A nanobody against a TfoX N-terminal domain-containing protein

The starting design is a 117-residue nanobody that sits across two helical stretches and adjoining loops of a TfoX N-terminal domain-containing protein from a Deltaproteobacteria bacterium. All structures and outcomes here are computed, not measured.

Target sequence: MSEPSPEVIAAFETALPEDDRVEQKKMFGSPCAFVHRQMFFGTFEASIVARVGPERVLALAEQPGMQVFTLAPDKQWDDYVQMDPTTDPAMVAELATEALAWAAALPKKVKRPKKKLRRRRQKASPTG

Starting nanobody: QVQLQESGGGLVQPGGSLRLSCAASGSTSGINSMGWYRQAPGKQREPVAISNRRGSTYYAEPVKGRFTISRDNAQNKVYLQMNSLKPEDTAVYYCWLLKRYVVEGSWGQGTQVTVSS

Computed backbone of the complex, before any changes:
Amino acid sequence: MSEPSPEVIAAFETALPEDDRVEQKKMFGSPCAFVHRQMFFGTFEASIVARVGPERVLALAEQPGMQVFTLAPDKQWDDYVQMDPTTDPAMVAELATEALAWAAALPKKVKRPKKKLRRRRQKASPTG
Amino acid sequence: QVQLQESGGGLVQPGGSLRLSCAASGSTSGINSMGWYRQAPGKQREPVAISNRRGSTYYAEPVKGRFTISRDNAQNKVYLQMNSLKPEDTAVYYCWLLKRYVVEGSWGQGTQVTVSS
């Protein structure tokens, strides 16, 4: 439950893209950013996280100071990279920009309450 | 395509000051982050200072308290005021920027700063 340090917050704020669709919130005291209600960039304890997709995360994890985001010892979030706050600030900004584009391009999660058709049948296409 | 032009480099004595300027031209819409890197002979290029459009800033530890980044967003310029210069600040200084929807940043050609007694 520790809040991020001023240094982590500064790295996050400096790298955060300016975009009207971006909403910044604190999640348990940790600044995070959302697009279309999807988190794409944020802070977690002493690190910065960016949602760039699983293939990109695996490639990034080859670099020192970057890894697959681990929320708990047995919980990894495969589409998020976790970065040391000493990561090159240009790279942090580039990844935040990439993350915004990646998350904004996700299929919107359609909230469709299941309706009971009075005569049977109306189907929404499942999202894959 | 955005182009970056640095200016303001030169030779200065230890303890002196210089102000670097960088102007972005061409496709300048959507510039978010602008900043400065430097590369000394025989060393890797390293960050110096970065600012986003909201005024949040990053400073590398060796320059904190001595260097100040500032921006003119209307003219797409970024500046680096360098005070209390030391010989170890000698490097080529590169302007860098990142546009809002372009994942690769753009780099200038560099301007030489030499701090020598």

Numbering runs sequentially along each chain, without an antibody scheme. The binder's CDR2 meets target E13, T14, L16 and E18, while CDR3 reaches target D19 and follows the helix from A90 to E98. Binder P47, I50 and Y58 gather around target P89, and framework Y37 hydrogen-bonds to target D88 and the A90 backbone. All substitutions are in the binder.

The first candidate is S33→E/L98→F. S33 grazes target T14 and A93, and L98 rests against target A93 and E94. Predicted binding is far weaker than for the starting design, and no reliable pose emerges. Glutamate may be repelled by this acidic surface, or phenylalanine may crowd the helix.

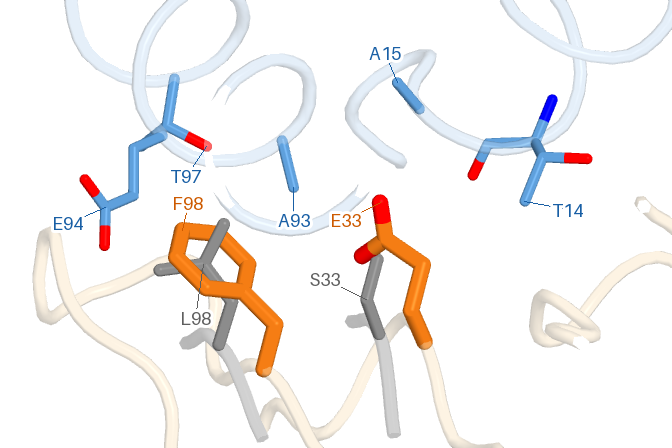
S33→E/L98→F near target T14, A93 and E94, with old side chains gray, new ones orange and target residues blue. These views use one predicted model apiece and draw its polar contacts as dashes; the discussion ignores those that don't recur across predictions.

N52→Y/S56→H replaces an asparagine that hydrogen-bonds to the target backbone at E13 and T14, and a serine that skims the same residues. The predicted effect is strongly negative. The binder cannot be placed with confidence, perhaps because two rings fit poorly where small polar groups sat.

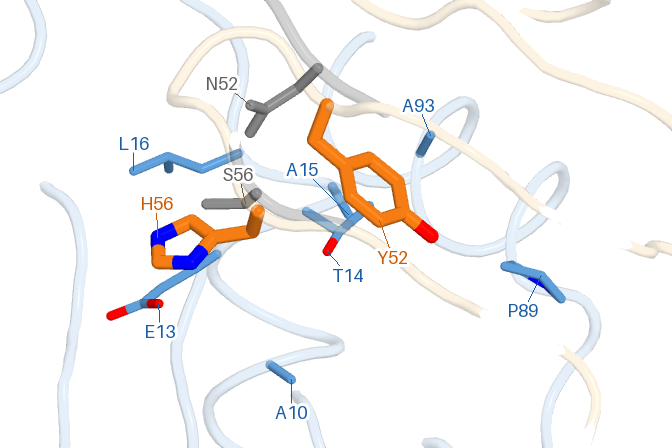
N52→Y/S56→H laid onto the earlier pose, beside target E13 and T14.

In Y101→G/E104→S, the outgoing tyrosine lies against target D19 and hydrogen-bonds to it, while the glutamate just reaches target E94. The modelled interface improves, making this the running best. G101 gives up D19 and only brushes target T97, and S104 stays peripheral, but target E18 gains a contact with binder N32 and a salt bridge with binder R54. Removing a negative charge near E94 may help, as may a more flexible CDR3.

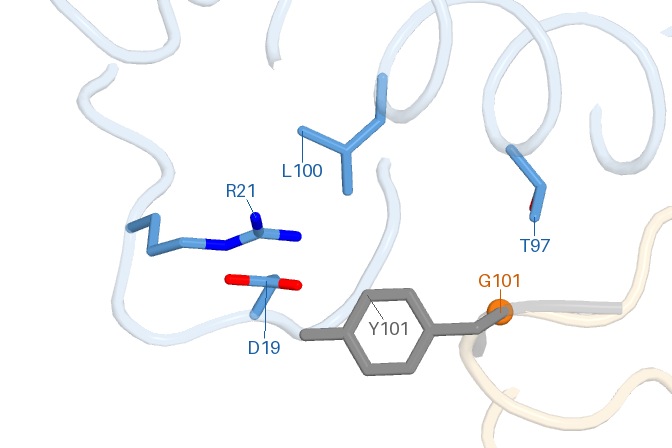
Y101→G with target D19, R21 and T97.

L98→P/S104→Q alters the leucine on target A93 and E94 and the new serine at the edge of E94. The pair is predicted to be highly deleterious, leaving no dependable pose. Proline lacks a backbone NH and could distort the base of CDR3.

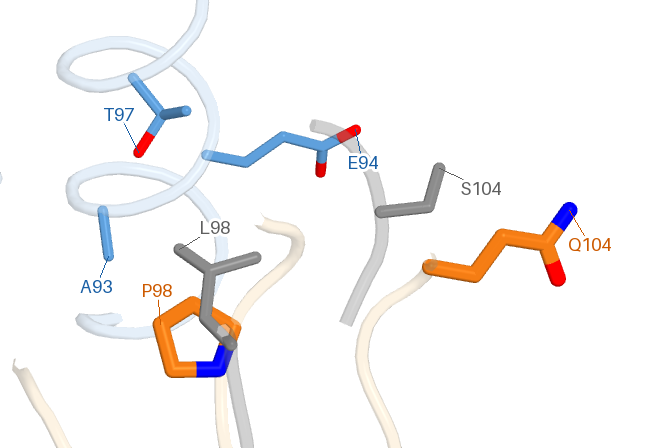
L98→P/S104→Q beside target A93, E94 and T97.

Y58→S/W96→V exchanges two aromatic residues, which cover target P89 and A90 respectively. Predicted binding is greatly reduced, and the binder's position becomes uncertain. The smaller side chains probably leave this nonpolar patch poorly covered.

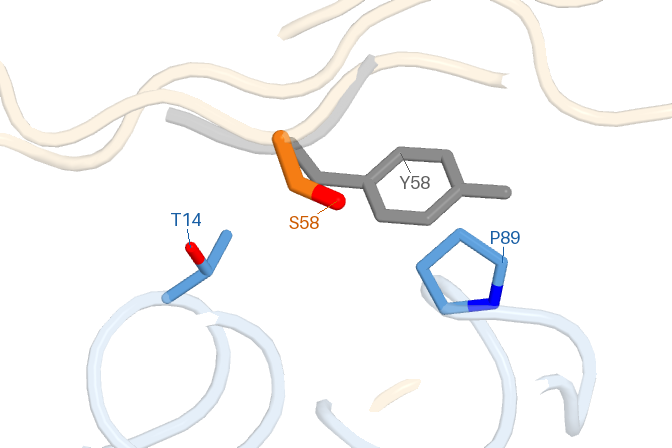
Y58→S laid onto the earlier pose, with target T14 and P89.

Y58→D/G101→A changes the same tyrosine on target P89, along with the glycine near target T97. The modelled interface deteriorates sharply, with no convincing arrangement found. Aspartate is likely a poor substitute for a ring against proline, though the alanine may contribute.

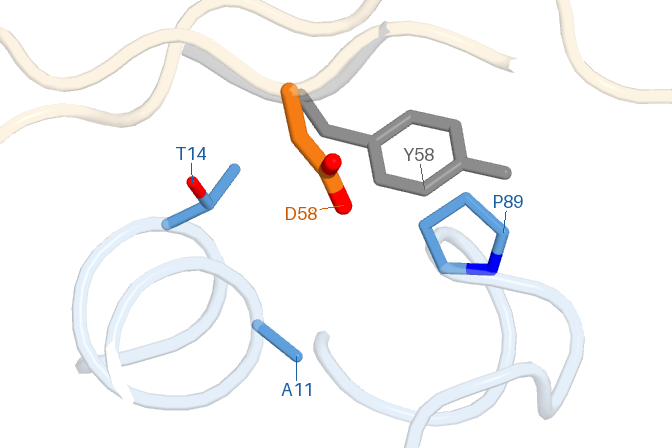
Y58→D laid onto the earlier pose, with target A11, T14 and P89.

Next is I50→V/G105→D. I50 leans on target P89, and the G105 backbone hydrogen-bonds to target E94. Predicted binding is much weaker. The binder adopts a different pose, with V50 against target E55 and D105 just touching target R56. An aspartate near the acidic E94 could disfavor the original site, as could looser packing at P89.

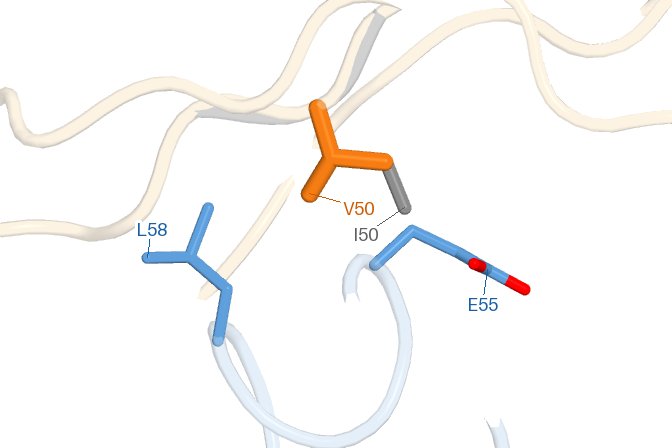
I50→V near target E55 and L58, with the old binder laid onto the new pose.

L98→I/S104→H returns to the leucine against target A93 and E94 and the serine bordering E94. Predicted binding is stronger, and this candidate becomes the running best, retaining G101. Both new residues keep their predecessors' contacts. Elsewhere, binder N32 and S33 gain hydrogen bonds to the target backbone at L16 and T14, and binder S56 gains one to target E13, while binder R54 loses its bonds to the backbone of target E13 and L16. The binder may settle a little differently, but the local contacts do not reveal which substitution is responsible.

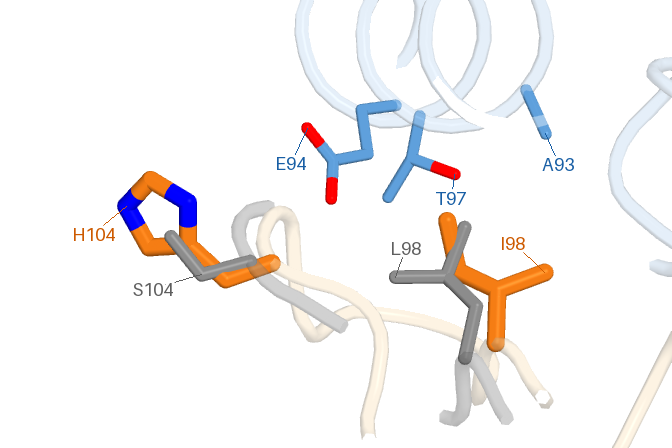
L98→I/S104→H beside target A93, E94 and T97.

I98→L/H104→E puts the starting residues back at these positions, where isoleucine meets target A93 and E94 and histidine grazes E94. The predicted effect is large and negative. Local contacts look alike, and binder R54 recovers its backbone bonds, but binder S33 and S56 lose their hydrogen bonds and binder R100 no longer packs against target D19. Renewed repulsion from E94 is plausible, although side-chain shape at 98 may matter too.

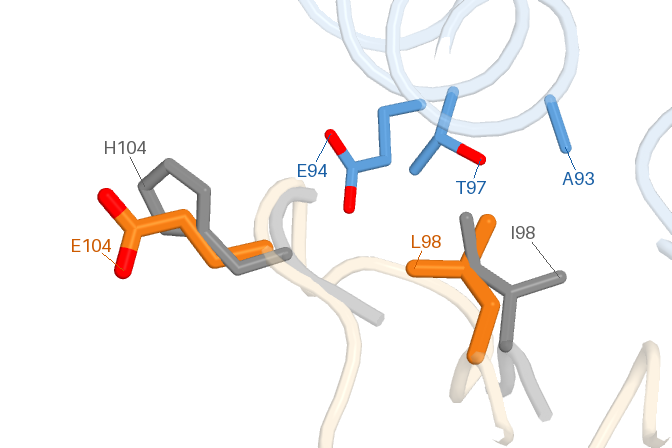
I98→L/H104→E beside target A93, E94 and T97.

In N32→H/S56→Y, the asparagine being replaced bonds to the target L16 backbone and touches E18, and the serine bonds to target E13. The modelled interface deteriorates badly. H32 contacts target P17 and E18, and Y56 lies on E13, but neither hydrogen bond survives. New salt bridges from binder R54 to target E13 and E18 apparently cannot compensate.

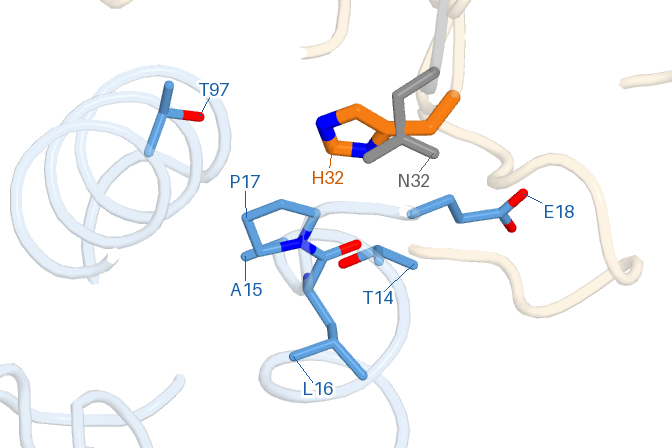
N32→H with target L16, P17 and E18.

N52→M/Y58→Q swaps out the asparagine bonded to the target E13 backbone and the tyrosine over target P89. Predicted binding is sharply reduced, and no trustworthy pose remains. Methionine's side chain cannot donate that bond and glutamine offers no ring, so either could be at fault.

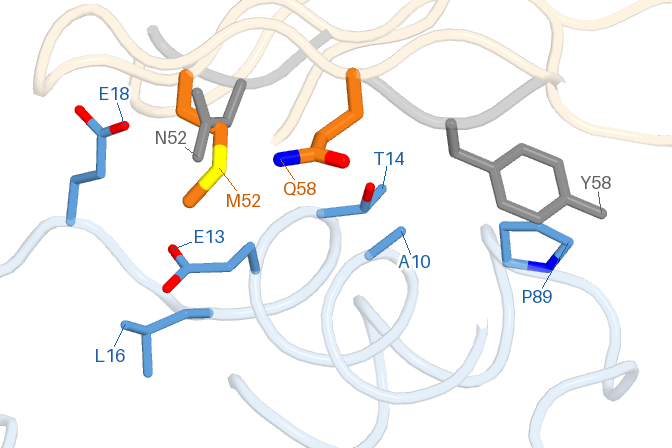
N52→M/Y58→Q near target E13, T14 and P89.

R53→Y/R54→F concerns two arginines at target E18, the first pressed against it and the second in marginal contact. This candidate is predicted to be severely deleterious, and its placement is unresolved. Losing both positive charges probably reduces attraction to the acidic loop.

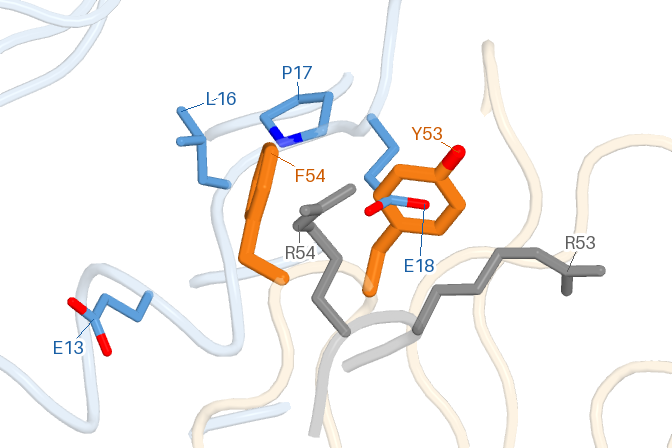
R53→Y/R54→F laid onto the earlier pose, near target E13, L16 and E18.

R53→P/Y58→W changes the arginine on target E18 and the tyrosine on target P89. Predicted binding is essentially unchanged, so the running best stays. P53 still touches E18, which gains a salt bridge from binder R54, and W58 spreads over target A10, A11, T14 and P89. This suggests that one arginine can serve the loop and another aromatic can cover P89, although a gain and a loss might be cancelling.

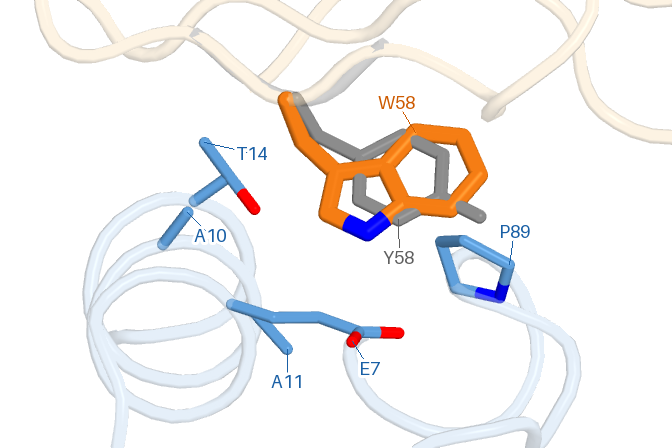
Y58→W with target A10, A11, T14 and P89.

S33→N/T57→I replaces a serine bonded to the target T14 backbone and a threonine that skims target A10 and T14. Predicted binding is far weaker. N33 keeps the bond and binder R54 gains a salt bridge to target E18, but binder N32 loses its bond to target L16, binder S56 switches its bond from target E13 to T14, and binder V103 loses its packing on target E94. The extra bulk may disturb the surrounding fit.

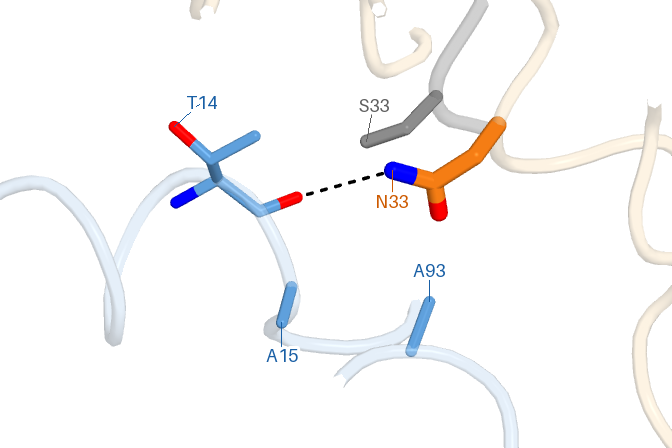
S33→N beside target T14, A15 and A93.

S56→T/T57→S transposes two neighbors, the serine bonded to target E13 and the threonine near target A10 and T14. The predicted effect is strongly negative. T56 touches E13 without the hydrogen bond, S57 remains peripheral, and binder W107 gains contact with target A90. The missing bond may matter, but the contacts hardly explain so large a drop.

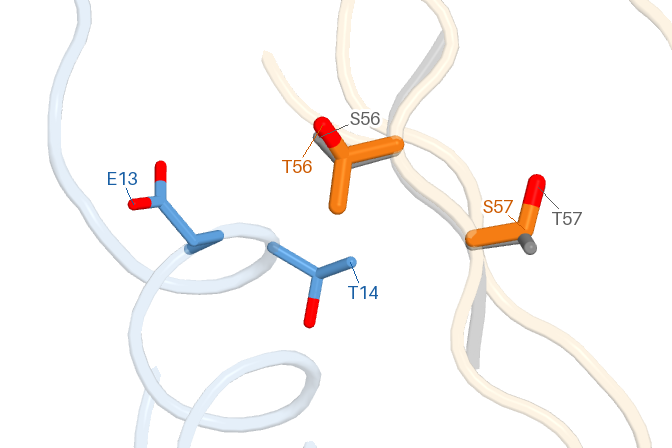
S56→T/T57→S beside target E13 and T14.

I50→S/G101→L alters the isoleucine against target T14 and P89 and the glycine near target T97. Predicted binding is greatly reduced, with no well-defined pose. Serine probably leaves a gap in the nonpolar packing. Leucine's role is unclear, since the starting design accommodates tyrosine at 101.

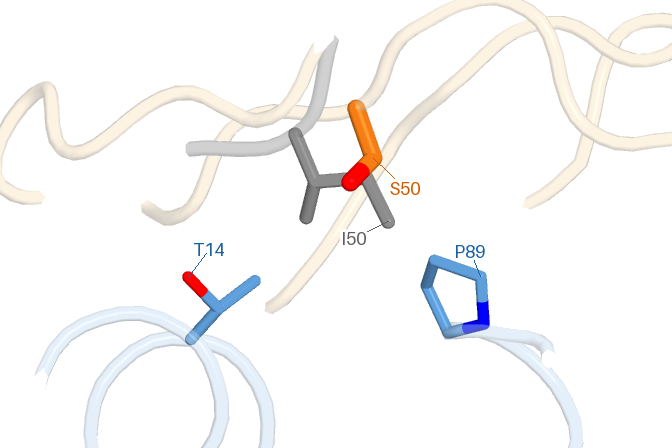
I50→S with target T14 and P89.

The best design overall carries L98→I/Y101→G/E104→H relative to the start. Its predicted binding is far stronger, and its interface is modelled with confidence.

Final nanobody: QVQLQESGGGLVQPGGSLRLSCAASGSTSGINSMGWYRQAPGKQREPVAISNRRGSTYYAEPVKGRFTISRDNAQNKVYLQMNSLKPEDTAVYYCWLIKRGVVHGSWGQGTQVTVSS

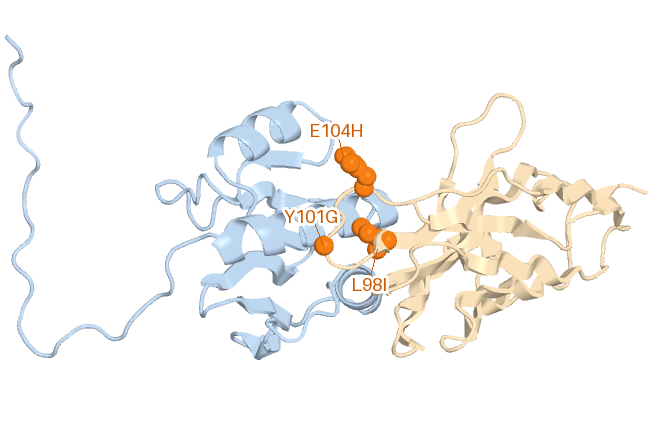
The whole final complex, with the target pale blue, the binder pale orange and the side chains of L98→I/Y101→G/E104→H as orange spheres.

The predictions favor a binder that covers target P89, A90 and A93 with nonpolar and aromatic side chains: Y37, P47, I50, W96, tyrosine or tryptophan at 58, and an aliphatic residue at 98, isoleucine in the best design. Along target E13 to L16, they favor the small hydrogen-bonding binder residues N32, S33, N52 and S56, with at least one arginine at 53 or 54 near target E18. In CDR3, the preferred combination has R100 on target D19, glycine at 101, V103 against target E94 and E98, a non-acidic residue at 104, and the G105 backbone bonded to target E94.

They argue against adding acidic residues opposite this acidic surface, shrinking the side chains around target P89 and A90, enlarging the small polar ones, and placing phenylalanine or proline at binder position 98. Because the substitutions come in pairs, these preferences for single positions remain inferences.